The target is a DRBM domain-containing protein from the fungal order Polyporales, and the sequence shown may be just one domain of it.

Target sequence: MSLNDGTVALNNLLQQKNQLTLLSWEESRSGPHHAPLWTSICKINGQEIARGTGAAKYLARDMAAKAAHEYLTQAAAGQ

Starting nanobody (VHH): EVQLVESGGGLVQAGGSLRLSCVASGITFPNGAMAWYRQPPGNERDWVATIVNGLTVEADSVKGRFTVSRDNAKNTLYLQMNSLEPEDTATYYCWDRKSNIWGQGTLVTVSS

A model of the two together, with the target as the first chain:
Amino acid sequence: MSLNDGTVALNNLLQQKNQLTLLSWEESRSGPHHAPLWTSICKINGQEIARGTGAAKYLARDMAAKAAHEYLTQAAAGQ
Amino acid sequence: EVQLVESGGGLVQAGGSLRLSCVASGITFPNGAMAWYRQPPGNERDWVATIVNGLTVEADSVKGRFTVSRDNAKNTLYLQMNSLEPEDTATYYCWDRKSNIWGQGTLVTVSS
């Protein structure tokens, strides 16, 4: 999979069904201001389905979006 | 004991419709993800559709033709399949993500 295209994949999946309004994000920052850790939580209708972390907000969100896309479309095959 | 039992498969002519059911026992359907997968003869199991907390998504190959839904009061997941094509021929499985339990499958055969 390409790096940093999780947000694109998730948006493409949801946009075609007009379901983007069910998607929401909670984001927070922790750690010292010179080395912050961002956490993004992806929710569907208020329920967490995935989260991600990163040194920048967009990295945490992209990680969370990739995990959400996999949550919605991935087989249970365990690889 | 958690079990998922699919039903509703069968032989149908191209252009026809079927509705598959998946009844769960031993669990209550929370707002977690459930999905339909299919395994065409001689091939790997492919994702078909997912429902989670009011959101539904379908694979591109079935978009506009298949609709996933569920009735939490009946612990039942549905797959409405319209405009069926021969390439839709497969064994269809339901899957509950939380328990990681699969049903035994129901065979759908679409003839030309």

The site spanned the target's helical residues around L14, L22 and L72, strand residues I44, Q47 and I49, and neighbouring loops. Numbering is sequential along each chain and follows no antibody scheme. All structures and binding outcomes here were computed, and none was measured. Every change was made in the binder, starting from the best design so far, called the baseline.

## Mutant 1: L55I, V57T

L55I with V57T was predicted to be severely damaging. In the binder's CDR2, L55 had nestled among target L14, Q19, L22, I44 and L72, while V57 lay against target L13. The mutant could not be placed reliably. Isoleucine branches closer to the backbone and threonine adds polarity, so either may have spoiled this largely hydrophobic fit.

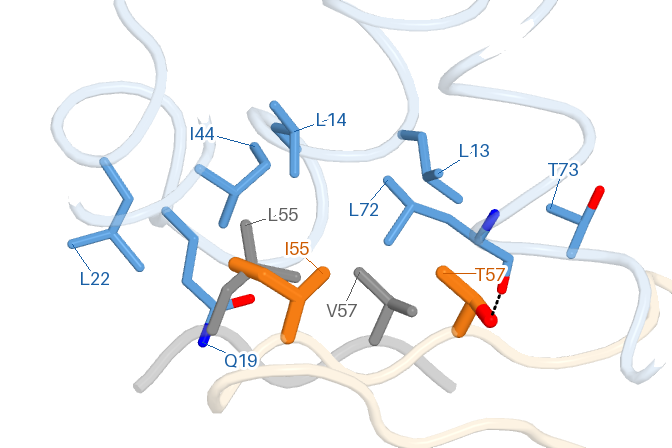
L55I and V57T near target L13, L14, L22, I44 and L72, with old side chains gray, new ones orange and target residues blue. Dashes in these pictures mark polar contacts in a single prediction; the text counts only contacts that most of the models share.

## Mutant 2: T56S

T56S improved predicted binding and became the baseline. This CDR2 position kept its backbone hydrogen bond to target Q19 and gained a hydrogen bond to target K17, although binder L55 lost contact with target L72. Without threonine's methyl group, the residue may have been freer to approach the lysine.

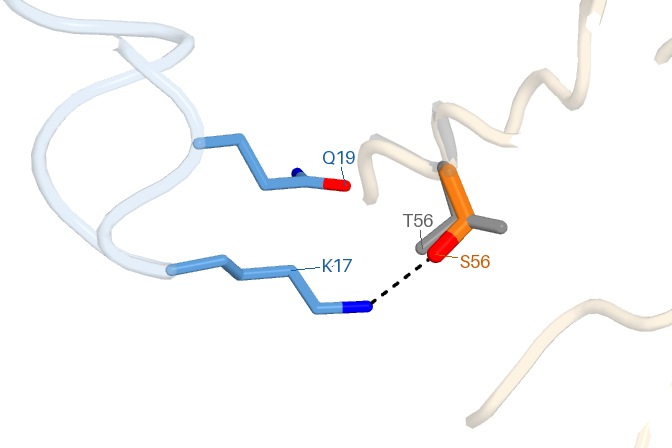
T56S beside target K17 and Q19.

## Mutant 3: N53Q, V57T

The pair N53Q and V57T came out far behind in the prediction, with no dependable binding arrangement. Binder N53, in CDR2, had hydrogen-bonded to the backbone of target I44 and N45 and rested against Q47. Glutamine may have been too long there, but V57T again put a hydroxyl where valine had met target L13.

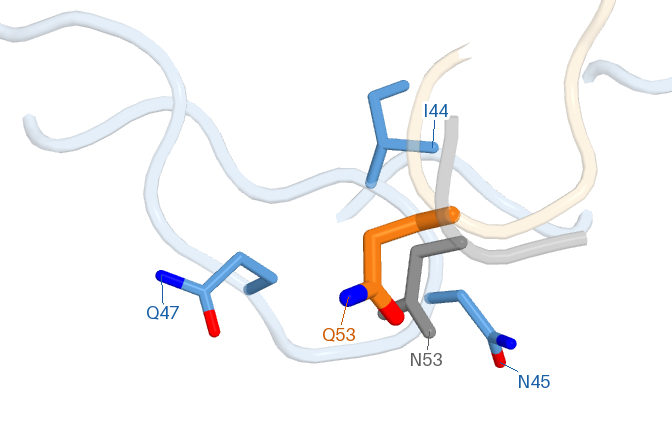
N53Q beside target I44, N45 and Q47.

## Mutant 4: N31Y, S56L, R97A

With N31Y, S56L and R97A, the modelled interaction got much weaker and its geometry became uncertain. Binder N31, in CDR1, had made a backbone hydrogen bond to target Q47. R97, in CDR3, had lain against target Y71 and hydrogen-bonded to the backbone of Y71 and Q74, which alanine is too short to imitate. Leucine also removed the hydroxyl near target K17, leaving several possible causes.

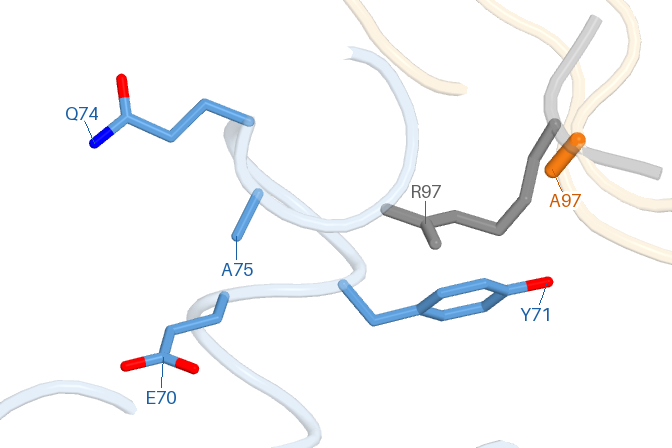
R97A near target E70, Y71, Q74 and A75.

## Mutant 5: P30S, N53A, S56E

Together, P30S, N53A and S56E were predicted to be advantageous, and all were carried forward. Binder E56 formed a salt bridge with target K17 and backbone hydrogen bonds to K17 and Q19. A53 gave up asparagine's side-chain hydrogen bonds but sat against target I44 and Q47, keeping the backbone bond to N45. Binder L55 regained target L72, while position 30 made no lasting contact before or after. The new charge pair was a plausible, though unisolated, source of the gain.

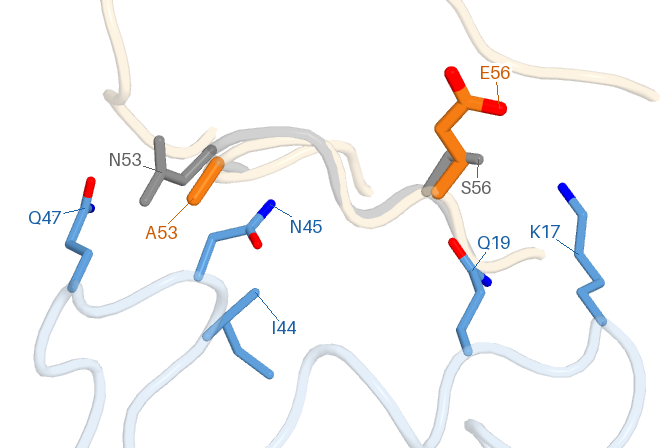
N53A and S56E with target K17, Q19, I44, N45 and Q47.

## Mutant 6: L55F

L55F alone sharply reduced predicted binding. Leucine had fitted among target L14, Q19, L22, I44 and L72, whereas the phenylalanine mutant found no convincing placement. Both side chains are hydrophobic, so the pocket probably could not accommodate a larger, rigid ring.

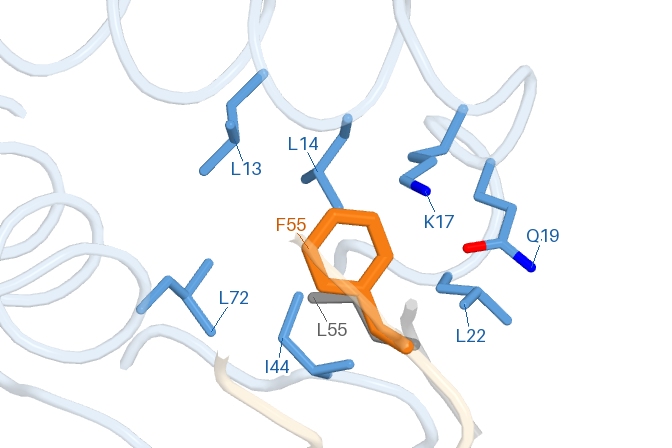
L55F among target L14, Q19, L22, I44 and L72.

## Mutant 7: N31K, G54D, E56M

N31K, G54D and E56M made the nanobody much less likely to bind, by the model, and left its position unresolved. Methionine could not keep the salt bridge to target K17. Binder G54, in CDR2, had only grazed target Q19, L22 and N45, but aspartate may have crowded them or strained the loop. The effect of lysine near target Q47 could not be separated out.

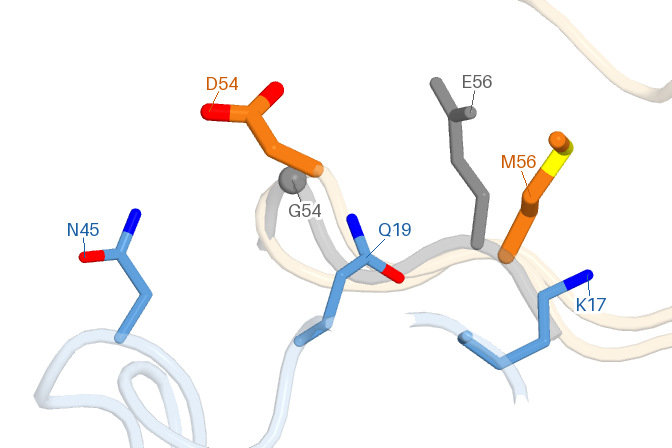
E56M and G54D near target K17, Q19 and N45.

## Mutant 8: F29D, S30P

F29D with S30P came out ahead in the prediction and became the baseline. Neither CDR1 position touched the target consistently before or after, so contacts did not explain the gain. An indirect effect on loop shape was possible, since proline restricts the backbone.

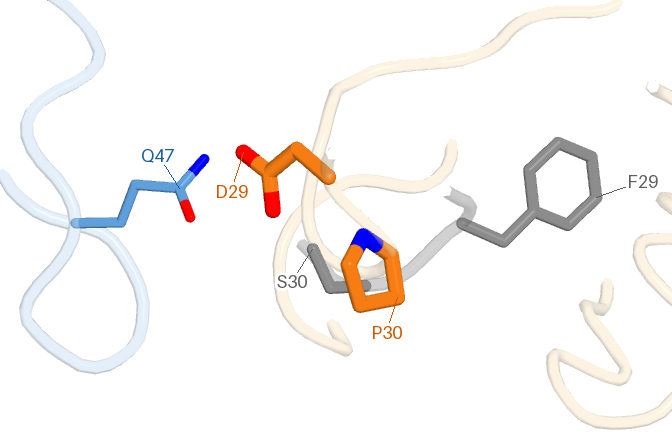
F29D and S30P near target Q47, with the old binder laid onto the new pose.

## Mutant 9: D29N, N31H, L55I

The combination of D29N, N31H and L55I was predicted to be highly damaging. No trustworthy complex emerged. Binder D29 had no stable contact to lose, and N31 had bonded to target Q47 through its backbone. Isoleucine again replaced the leucine among target L14, L22, I44 and L72, consistent with a shape-sensitive pocket, though the CDR1 changes may have contributed.

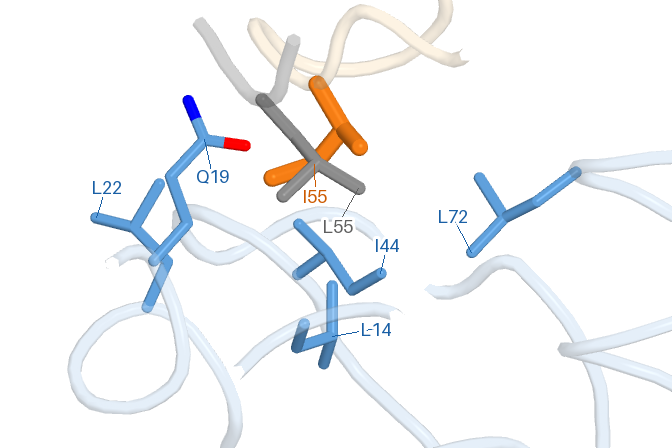
L55I among target L14, Q19, L22, I44 and L72.

## Mutant 10: A53N

A53N left predicted binding essentially unchanged, and the baseline kept alanine. Asparagine restored hydrogen bonds to the backbone of target I44 and N45 in place of alanine's nonpolar contact with I44. Framework Y37 also gained a bond to the backbone of target T73. The extra bonds may only have repaid the cost of taking polar groups out of water. This result suggested that N53A had contributed little to mutant 5.

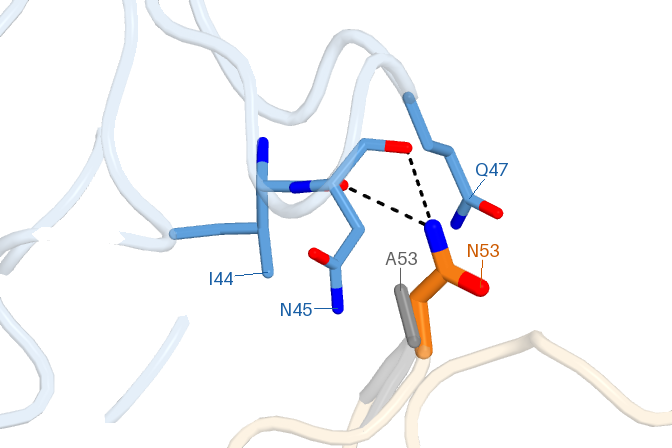
A53N beside target I44, N45 and Q47.

## Mutant 11: N31Y, G54W

For N31Y with G54W, the modelled interaction became far weaker, without a credible docking arrangement. Both changes added large rings, one where the binder's backbone had met target Q47 and one where glycine had skimmed Q19, L22 and N45. Crowding at either was plausible, as was the loss of glycine's flexibility.

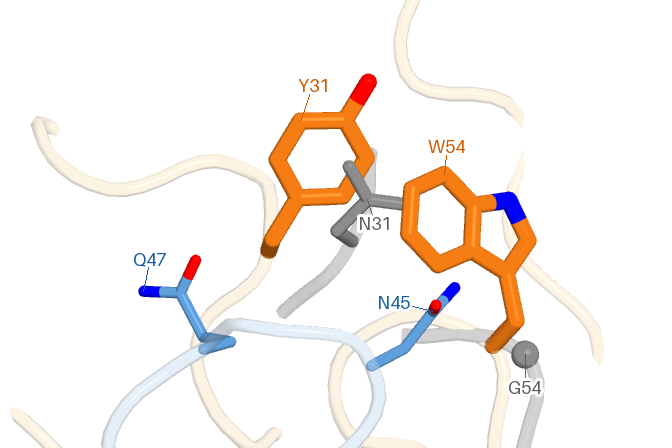
G54W and N31Y near target N45 and Q47.

## Mutant 12: A53Y, R97S

A53Y and R97S greatly reduced predicted binding. Tyrosine kept alanine's contacts and also reached target I49, but serine lost arginine's hold on target Y71 and Q74. Binder N31 lost its bond to target Q47, and Y37 lost both its hydrogen bond and its packing with target A75. The ring may have displaced the binder, the missing arginine may have loosened it, or both.

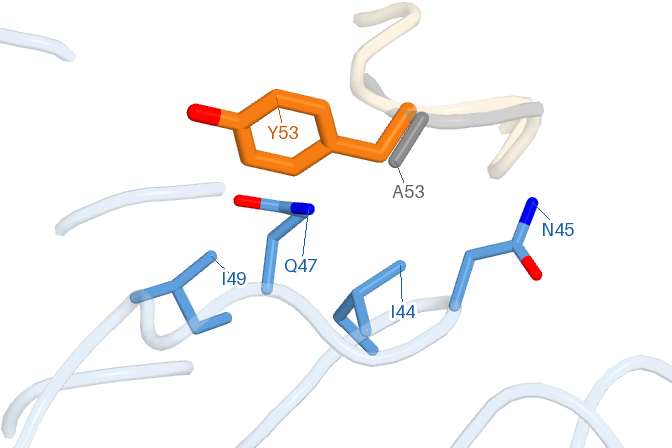
A53Y beside target I44, N45, Q47 and I49.

## Mutant 13: T50Y, G54E, E56D

Combining T50Y, G54E and E56D put the design far behind in the prediction, with its placement in doubt. Binder T50, in CDR2, had pressed against target L72 and hydrogen-bonded to its backbone, a close fit that tyrosine probably could not copy. Position 54 again lost its glycine, and aspartate kept the charge at 56 but shortened its reach toward target K17.

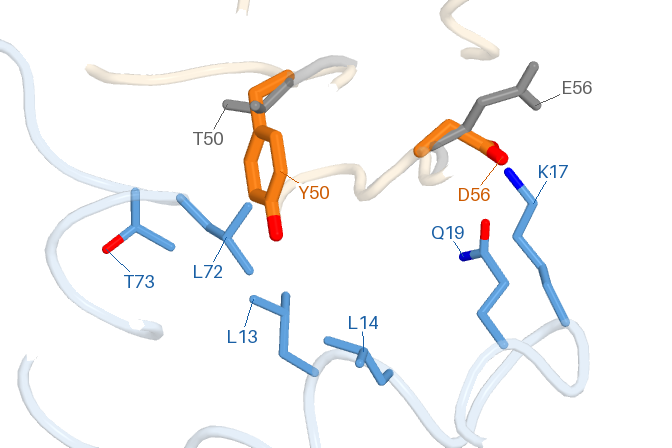
T50Y and E56D near target K17, Q19, L72 and T73, with the mutant laid onto the earlier design's pose.

## Mutant 14: N31S, T50V

By the model, a nanobody carrying N31S and T50V was far less likely to bind, and it had no well-defined orientation. Valine resembles threonine in shape but lacks the hydroxyl, so losing the bond to target L72's backbone was a reasonable explanation. Serine could also have shifted the CDR1 backbone beside target Q47.

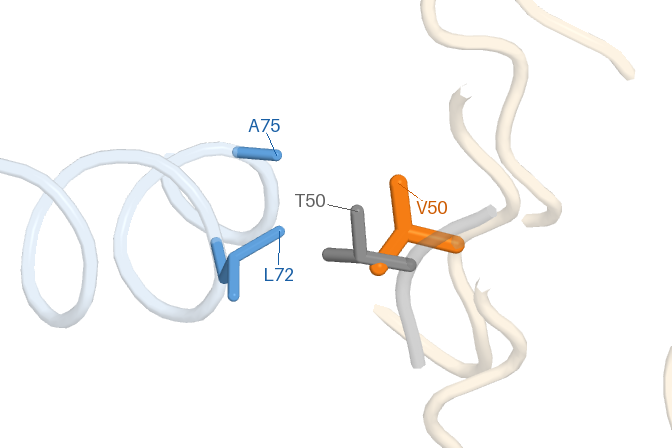
T50V beside target L72 and A75.

## Mutant 15: A33G, A53N, E56T

Predicted binding fell steeply with A33G, A53N and E56T. In CDR1, glycine only brushed the target Y71 that alanine had leaned on, although binder V52 gained contact with that ring. Threonine kept the backbone bonds to target K17 and Q19 but traded the salt bridge for a hydrogen bond. N53 made the same contacts as when it was tolerated alone, pointing to the lost methyl group, the lost charge, or both.

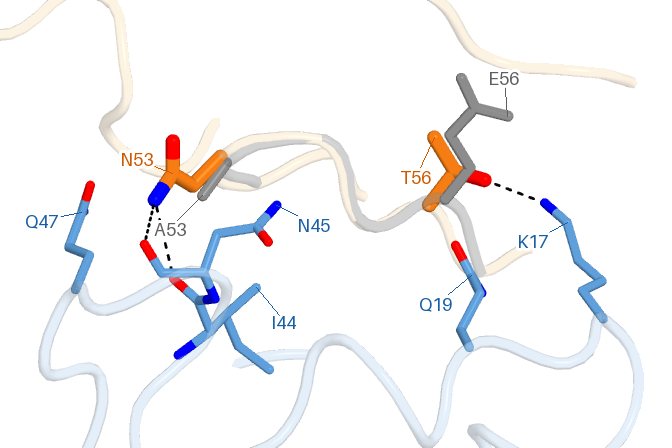
A53N and E56T with target K17, Q19, I44, N45 and Q47.

## Mutant 16: A53L

On its own, A53L was predicted to be strongly damaging. Leucine kept alanine's contacts with target I44, N45 and Q47, yet backbone hydrogen bonds were lost between binder N31 and target Q47 and between binder E56 and target K17. Because similarly sized asparagine was tolerated, nonpolar bulk that could not bond to the target's backbone may have pushed the loops out of position.

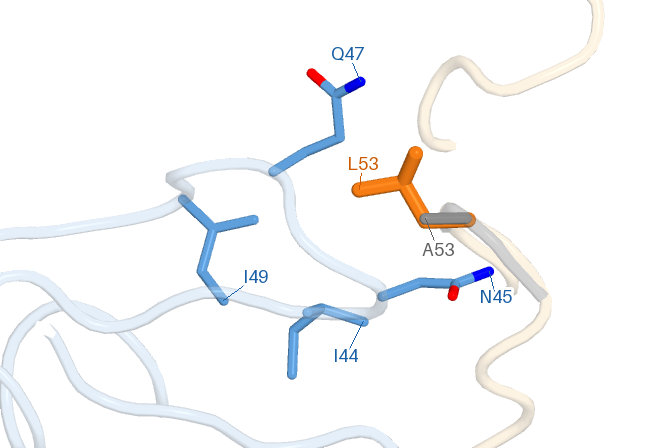
A53L beside target I44, N45, Q47 and I49.

## Mutant 17: L55F

L55F, now on the baseline containing D29 and P30, again made the modelled interaction much weaker. Leucine's fit among target L14, Q19, L22, I44 and L72 gave way to an unreliable placement, supporting the inference that the ring did not suit this pocket.

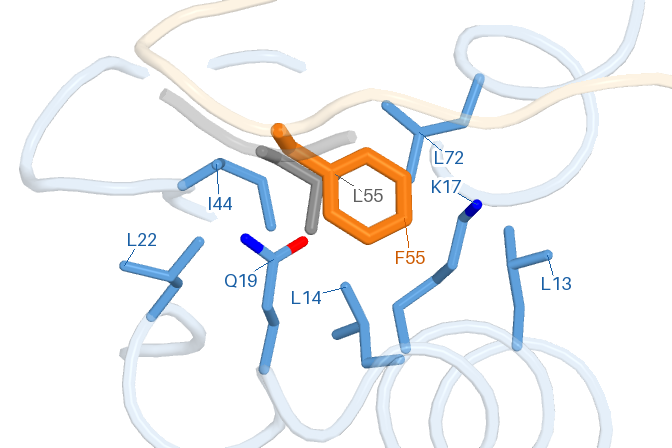
L55F among target L14, Q19, L22, I44 and L72.

## What the target wants

The best design was mutant 8, which differed from the start by F29D, N53A and T56E. It came out far ahead of the start in the prediction, although its modelled interface was only moderately certain.

Final sequence: EVQLVESGGGLVQAGGSLRLSCVASGITDPNGAMAWYRQPPGNERDWVATIVAGLEVEADSVKGRFTVSRDNAKNTLYLQMNSLEPEDTATYYCWDRKSNIWGQGTLVTVSS

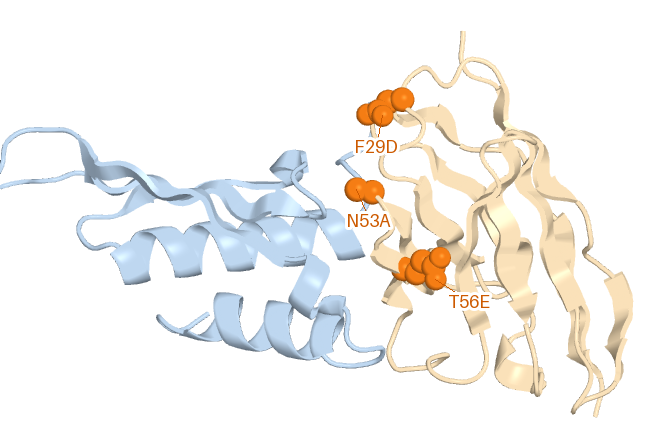
The final complex, with the target pale blue, the binder pale orange and side chains that differ from the start as orange spheres.

The predictions favored a CDR2-centred interface, with leucine at 55 in the pocket of target L14, L22, I44 and L72, and glutamate at 56 beside target K17, which binder E58 also engaged. Position 53 suited alanine or asparagine. D29 with P30 helped for reasons the contacts did not reveal. Framework Y37 and W47, with W95 and W102, covered target L72 through A76 but were never varied.

The predictions also favored keeping the binder's small hydroxyl-bearing T50 against target L72, flexible G54, nonpolar V57 against L13, A33 and long, basic R97 against Y71, and N31 beside Q47. These were changed only in combinations, so their individual importance remained uncertain. The clearest things to avoid were phenylalanine at 55 and leucine at 53, each predicted to be very damaging alone.